The target is an outer membrane lipoprotein-sorting protein from Marinilabiliaceae.

Target sequence: MNTVFGKRYYFHKPVLLLLMLYSATVINTSAQTYTGQVSVDALYQNYQKGNLFTAQASSFYDGQTGKIITHYLSPTEFYKTINAKGETTIFLPDENTVSFMQNSHYSSKTELLYFFVNNLTQDMGLKHEGFTQIDTRREDNYIITTWQAPPGMQAISSVELVSENFTPIYAQYFDNKGAVKRKIYYYDYYIGPQFLLPQKITEISYTADNDSTIRRTTFSNIKTGFEADDRLFDFKIPEDAKKVDF

Starting minibinder sequence: MLKDMKELSENIDEFDYKVFDKPESNDEAFLQSTFGKGDEPLTEKQLKKYIIEILKLQSSGSVYAPEALDELLS

This is the structural model for those sequences.
């Protein structure tokens, strides 16, 4: 009951106003769609020729700027910042050194977290890299899209992307001879109100000499919006850090 | 292609366990021998290689990023 303006009992006006403000806030949040502050923990694993390495990290995505800040915790601590223009810093706290780099083909737009947080799951970043969709087909409950590489691409000629319920589950990359060079499996999805994120991604890449590399990314502790852990947002490279070439 | 996808997808947890999660696959001494962790500090070349390989993992799915990152090692 909120205030009744009037006599006997006004009662629900403050409560009604509060509910209207709450409703307006909720509606505005939903109507504006999630604006892209996300924090995650990540475990990166790489297996090749019986050798396994594992790296632990935490990442923060700022949707206002397209910037991703990653703190790599183990086995070696370092910080990376990267934005949509590819302006990248690597800070090594133990050495107090910072490196700056920029390459037109490496930016926050090429990172897995960026694709999913921005709901770019129809193309999985291929459009940004110049691929064009040349086919769509349905087999059972799967939608399969085929993407053709731009002229001049030599390593990969095409990619097939498989989705189930509009969610990517698999991608297969082919070289110019039709041989499979890379397979990526996306699974164990986090399903949030603003985006989907596979909590596990397993990649198998085939290299020369009949060798393969098997890689896994595991995301955990996914927090969004006001719940995102923003400790990395305030990260600053010390003013006395020595600038070195990478 | 769907057949290959389904075969592994249906067993992906078992596949991942055999590769990544078995104790012998996560041997600490093995990791140390590969990247010099522990008593031996990484050389500058090893540290750069290590960093670049992690950055490639974050860009899984990109066609150009792995090559762009490898150029930083040359």

Every structure and binding outcome here is a computational prediction, and nothing has been measured in the lab.

## Design 1: L8N/D16G/L72R

The starting binder is the first template, the sequence each design is built from and compared with. In its first helix, Leu8 rests against target Tyr185, while Asp16 hydrogen-bonds to target Tyr187 and Thr202 and forms a salt bridge with Arg216. Leu72, in helix 4, touches target Met101 and Phe246.

Together, the substitutions are expected to hurt. Asn8 hydrogen-bonds to Tyr185, and Arg72 reaches target Asn103, His105 and Glu129, but Gly16 only grazes Arg216. Losing the aspartate's polar network and Leu72's hydrophobic contacts may outweigh the gains, though no single substitution can be blamed. The template stays.

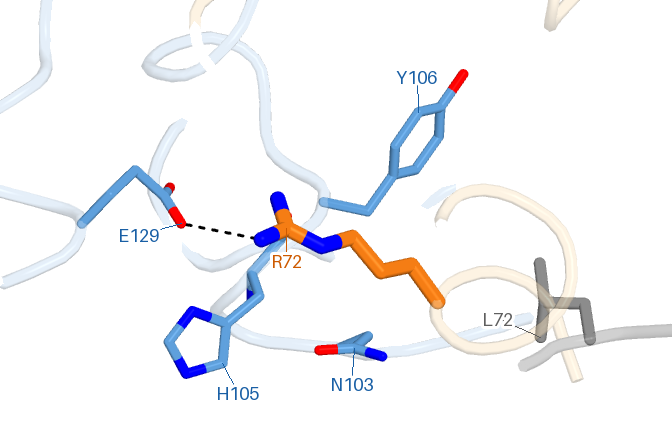
L72R near target Asn103, His105, Tyr106 and Glu129, with the old binder overlaid on the new pose, the old side chain gray, the new one orange and target residues blue. The close-ups each come from a single predicted structure, whose polar contacts are dashed; the text goes by what most predictions agree on, which may be fewer bonds.

## Design 2: S9G

Binder Ser9, in helix 1, makes only glancing contact with target Tyr185.

In silico, the design is level with the template and is not kept. Gly9 is just as marginal to the interface, which suggests that the serine side chain contributes little.

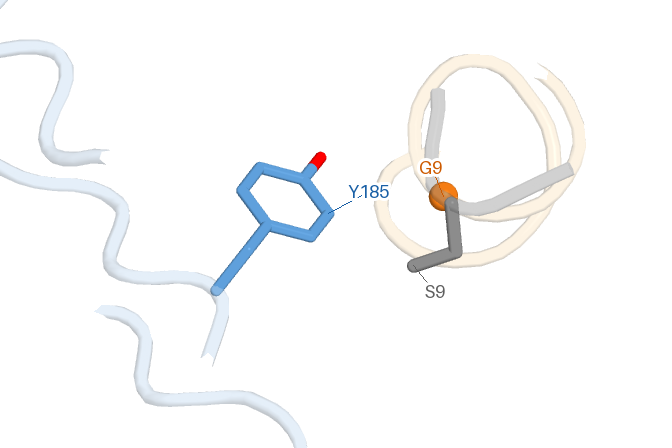
S9G beside target Tyr185.

## Design 3: D27N

Asp27, in the binder's second helix, has no consistent contact with the target.

This design outperforms the template in silico and replaces it. Asn27 lies against target Phe53 and hydrogen-bonds to the backbone of Thr54, although a few contacts in helices 1 and 3 drop away. A neutral amide is easier to bury beside an aromatic ring than a carboxylate, and it can donate a hydrogen bond, which may explain the gain.

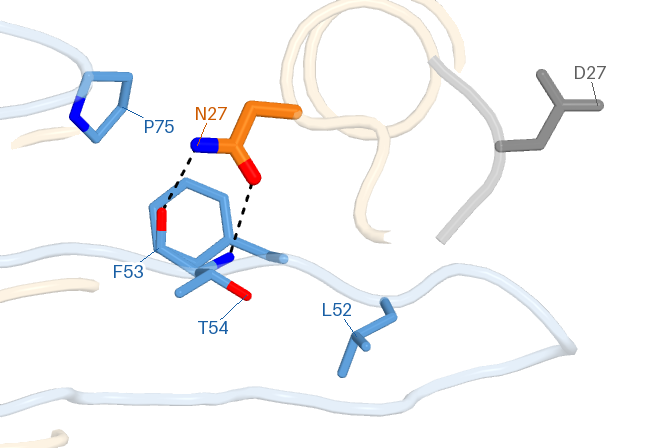
D27N with target Leu52, Phe53, Thr54 and Pro75, the old binder overlaid on the new pose.

## Design 4: P66K

Pro66 sits in binder helix 4 without any lasting hold on the target.

The substitution is expected to make little difference, so the D27N template remains. Lys66 forms a salt bridge with target Glu203 but also approaches the positive Arg182, and binder Ser62 and Val63 lose some contacts. Attraction and repulsion plausibly cancel on this patch of mixed charge.

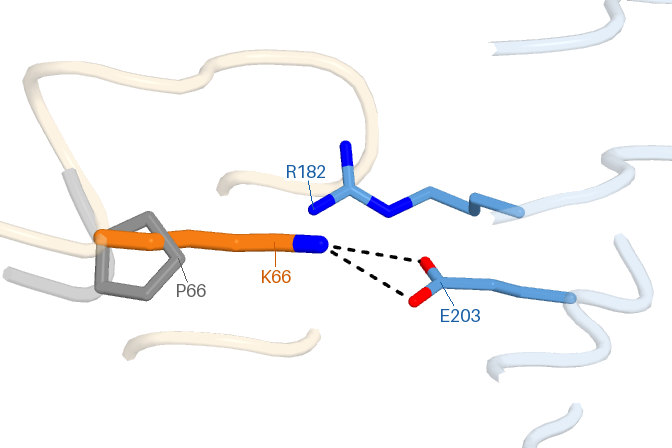
P66K with target Arg182 and Glu203.

## Design 5: M5A

Binder Met5 extends from helix 1 into a hydrophobic patch formed by target Tyr142, Val162, Ile169 and Tyr170.

Alanine here is expected to hurt, and it is set aside. Ala5 reaches only Tyr170. Binder Leu2 also loses target Ile144 and Val162, and Lys6 loses its salt bridge to Asp140. In this template, the methyl group seems too short to hold the start of the helix against the patch.

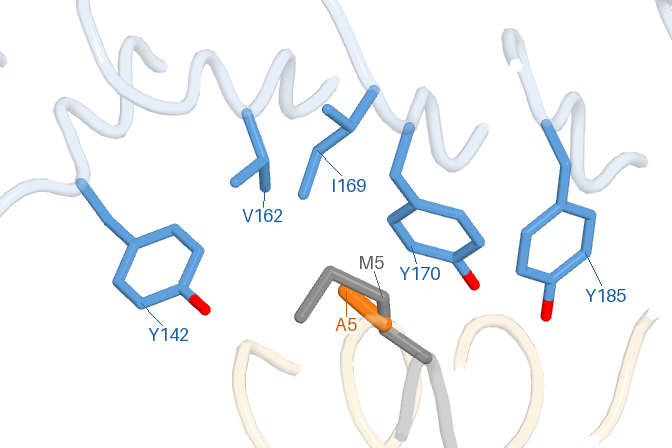
M5A with target Tyr142, Val162, Ile169, Tyr170 and Tyr185.

## Design 6: F20Q/P23R/E71D

Phe20, late in binder helix 1, nestles among target Gln45, Leu52, Ile214, Arg215 and Arg216. Pro23, in the following loop, brushes target Leu52, and Glu71 in helix 4 hydrogen-bonds to target Asn103.

The combination underperforms in silico and is dropped. Arg23 leans on Leu52, but Gln20 finds no stable partner and the shorter Asp71 hardly reaches Asn103. Removing the well-surrounded phenyl ring is a likely cause, though that substitution is not tested alone.

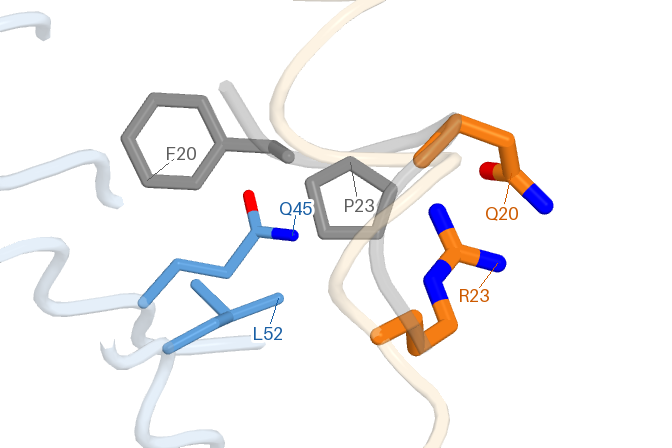
F20Q and P23R with target Gln45 and Leu52, the old binder overlaid on the new pose.

## Design 7: F20Y/P23A/L57Y

Binder Phe20 again starts in its site around target Leu52 and Ile214, with Pro23 at the edge of Leu52. Leu57, in helix 3, contacts target Tyr44, Asn46 and Arg215.

These substitutions are expected to hurt, leaving the template unchanged. Tyr20 keeps most of phenylalanine's partners but loses Arg215, Ala23 touches Leu52, and Tyr57 adds a hydrogen bond to Asn46. Elsewhere, binder Val19 loses target Ile214 and Lys48 loses its hydrogen bond to the backbone of Phe246. The larger side chains may unsettle the fit, but these mixed changes offer no clear explanation.

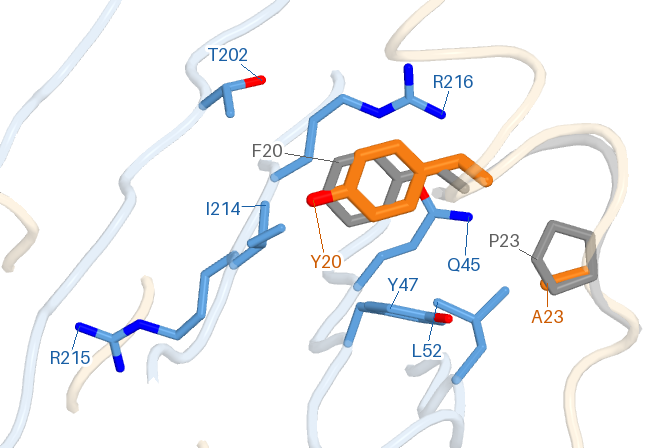
F20Y and P23A with target Gln45, Tyr47, Leu52, Thr202, Ile214, Arg215 and Arg216.

## Design 8: I12L

Ile12, midway along binder helix 1, sits against target Tyr187.

The leucine version underperforms in silico and is not carried forward. Leu12 touches both Tyr185 and Tyr187, while binder Asp16 trades its packing against Tyr187 for a hydrogen bond to Thr202, and binder Phe30 loses target Asn51. The contacts do not clearly account for the decline, but isoleucine's branching may fit this aromatic surface better.

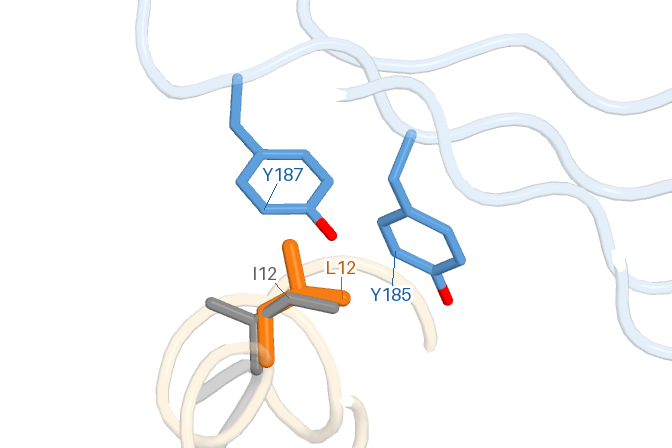
I12L with target Tyr185 and Tyr187.

## Design 9: Q58R

Gln58, at the end of binder helix 3, contacts target Tyr44 and Glu111 and hydrogen-bonds to Thr70, Tyr72 and Lys80.

Arginine is expected neither to help nor to hurt, and the template keeps glutamine. Arg58 forms a salt bridge with Glu111 and hydrogen-bonds to target Tyr44, Ser59 and the backbone of Leu112. However, it gives up the original hydrogen bonds and brings a positive charge close to Lys80, so the exchange is probably about even.

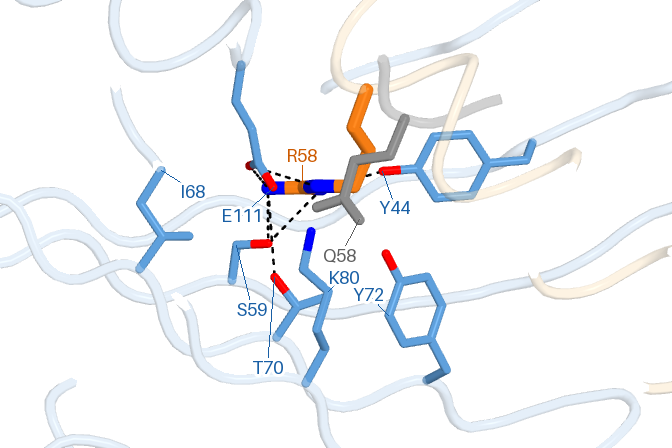
Q58R with target Tyr44, Ser59, Ile68, Thr70, Tyr72, Lys80 and Glu111.

## Design 10: Y64F

Tyr64, in binder helix 4, lies against target His105, Glu129 and Met153, and its backbone hydrogen-bonds to Glu129.

The design matches the template in silico and is not adopted. Phe64 keeps Glu129 and Met153 as neighbors and gains Phe131, while losing His105 and the backbone hydrogen bond. The hydroxyl appears dispensable as long as a ring occupies the site.

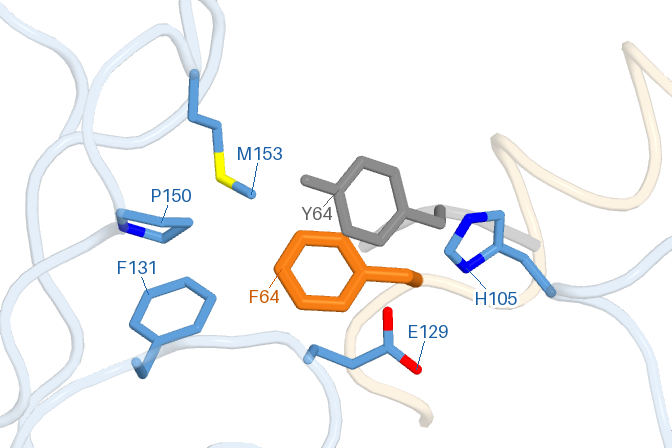
Y64F with target His105, Glu129, Phe131, Pro150 and Met153.

## Design 11: M5A/N26D/E53I

In the template, binder Met5 occupies the patch of target Tyr142, Val162, Ile169 and Tyr170. Asn26, in the loop before helix 2, makes a backbone-to-backbone hydrogen bond with target Leu52. Glu53, in helix 3, only skims target Arg215.

This design outperforms the template in silico by a wide margin and becomes the new template. Ala5 again reaches only Tyr170, Asp26 preserves the backbone bond, and Ile53 meets target Phe246. The pose also shifts, with binder Phe30 gaining target Tyr47 and Gln48. Compared with the starting model, helix 3 is reseated: binder Ile52 now contacts target Phe78 and Ile90, and Leu55 contacts Ala55 and Tyr72.

Replacing a charged side chain with a hydrophobic one at position 53 may favor this arrangement, but neither E53I nor N26D is tested alone. Since M5A underperforms by itself, it may be a cost the others overcome, or it may matter less in the new pose.

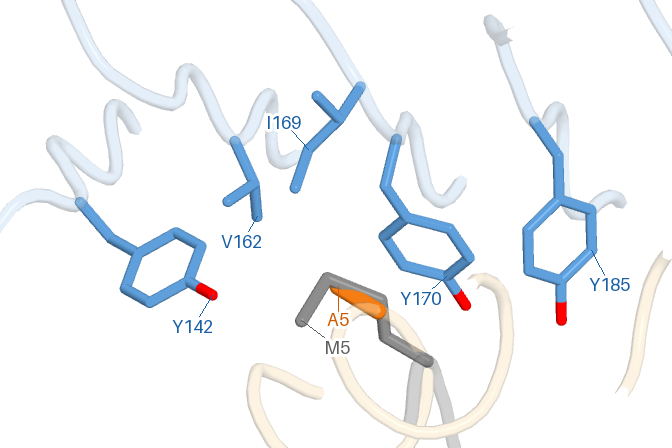
M5A with target Tyr142, Val162, Ile169, Tyr170 and Tyr185.

## Design 12: M1H

Met1, at the binder's N-terminus, lies across target Ile144, Glu160, Val162, Tyr170 and Gln172.

Histidine is expected to hurt, so the template keeps methionine. His1 loses Ile144 and Val162 and only brushes the rest. A polar, rigid imidazole is probably a poor partner for those aliphatic side chains.

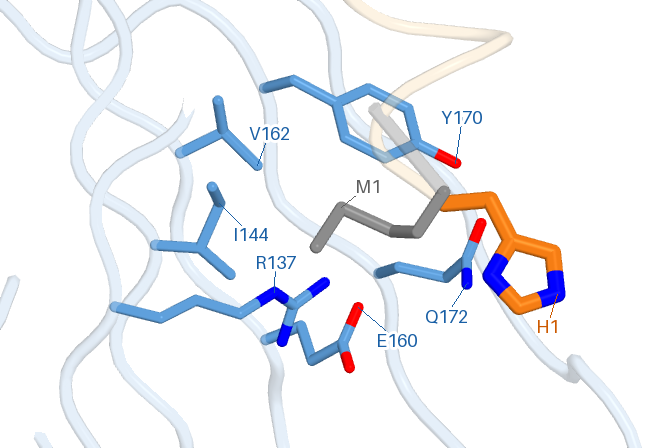
M1H with target Arg137, Ile144, Glu160, Val162, Tyr170 and Gln172.

## Design 13: M1V

This substitution also replaces binder Met1 in its site around target Ile144, Val162 and Tyr170.

In silico, valine performs about as well as methionine, and the template stands. Val1 retains all the same partners. Taken with the histidine result, this suggests that the site needs hydrophobic character more than length.

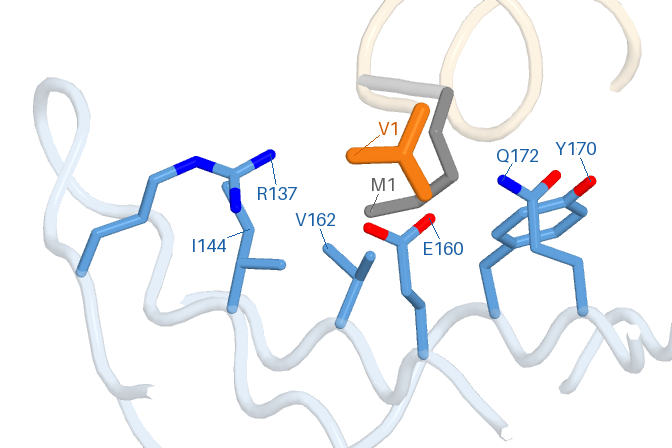
M1V with target Arg137, Ile144, Glu160, Val162, Tyr170 and Gln172.

## Design 14: L8I

Leu8, in binder helix 1, rests against target Tyr185.

The design underperforms in silico and is discarded. Ile8 touches Tyr187 as well as Tyr185, but binder Phe15 moves from target Ile204 and Ile214 to those same tyrosines, and binder Asp21 loses its salt bridge with Arg216. Branching close to the backbone may nudge the helix, weakening its hold farther along.

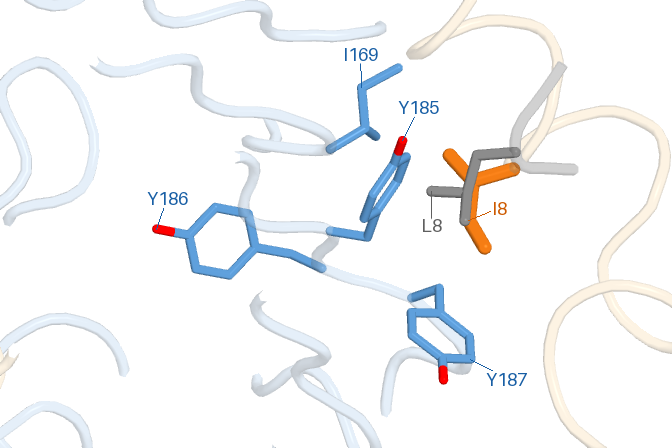
L8I with target Ile169, Tyr185, Tyr186 and Tyr187.

## Design 15: S62Y

Binder Ser62, in the loop before helix 4, touches target Tyr106, hydrogen-bonds to Glu129 and pairs its backbone with that of Thr110.

The substitution is expected to hurt and is not retained. Tyr62 lies against His105, Tyr106 and Glu129, but the hydrogen bonds to Glu129 and Thr110 are gone. The bulky ring probably keeps the loop from approaching closely enough to make them.

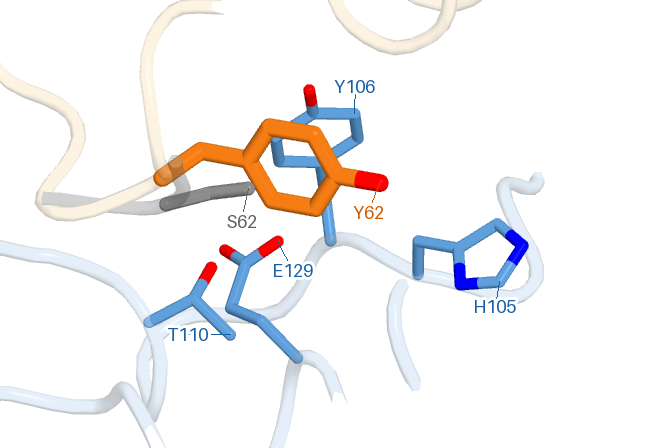
S62Y with target His105, Tyr106, Thr110 and Glu129.

## Design 16: L8F/F15R/L57F

In binder helix 1, Leu8 contacts target Tyr185, and Phe15 covers target Ile204 and Ile214. Leu57, in helix 3, now sits against target Tyr106.

The design underperforms badly in silico, and the template is kept. Phe8 spans Tyr185 and Tyr187, and Phe57 stays on Tyr106, but Arg15 has no persistent contact. Binder Ile12 and Val19 also lose target Tyr187 and Ile214, respectively. A charged residue facing isoleucines is the likeliest problem, although the other substitutions may contribute.

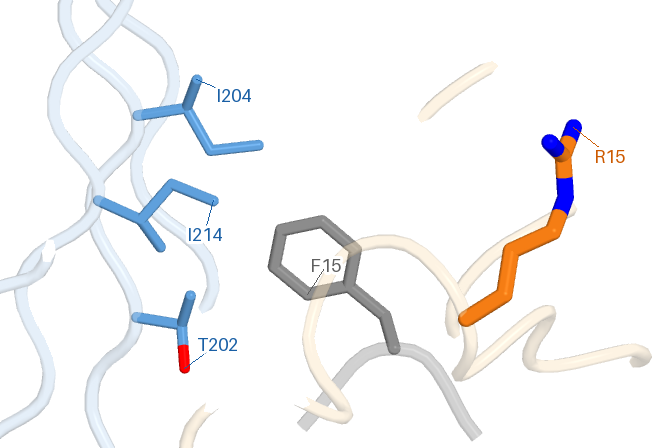
F15R with target Thr202, Ile204 and Ile214.

## What the predictions favor

The best design overall is design 11, which carries M5A/N26D/D27N/E53I. It is predicted to bind far better than the starting sequence, and its interface is modelled with confidence.

Final sequence: MLKDAKELSENIDEFDYKVFDKPESDNEAFLQSTFGKGDEPLTEKQLKKYIIIILKLQSSGSVYAPEALDELLS

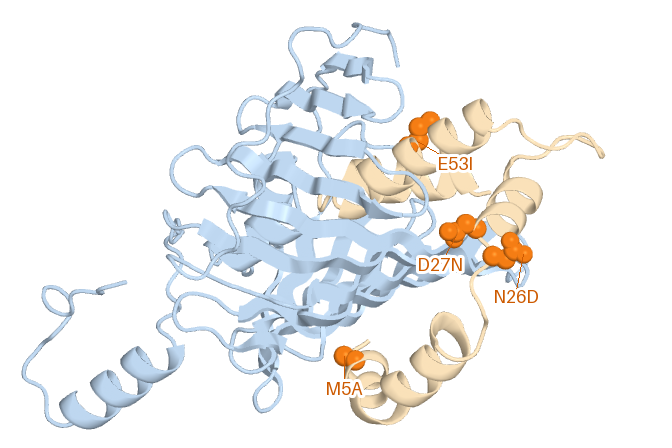
The final complex, with the target pale blue, the binder pale orange and the side chains that differ from the start as orange spheres.

Along binder helix 1, the predictions favor hydrophobic side chains of particular shapes. Methionine or valine suits position 1, against target Ile144 and Val162. Leu8 and Ile12 suit target Tyr185 and Tyr187, and each is preferred to its isomer. Phe15 and Phe20 cover the surface around target Ile214, with Asp16 pairing with Arg216, though the evidence for these three comes from combined substitutions.

In helix 2, a neutral amide at position 27 is favored beside target Phe53 and Thr54, and binder Phe30 is surrounded by the neighboring target residues. Helix 3 presents aliphatic Ile51, Ile52, Ile53 and Leu55 to a surface rich in aromatics, including target Phe53, Tyr72, Phe78 and Phe246. Beyond it, a small hydrogen-bonding residue suits position 62. In the earlier pose, either tyrosine or phenylalanine serves at position 64.

The predictions argue against polar residues at the hydrophobic anchors, bulk at position 62, and shortening Met5 on its own. New salt bridges bring no expected gain where they also place a positive charge beside target Lys80 or Arg182.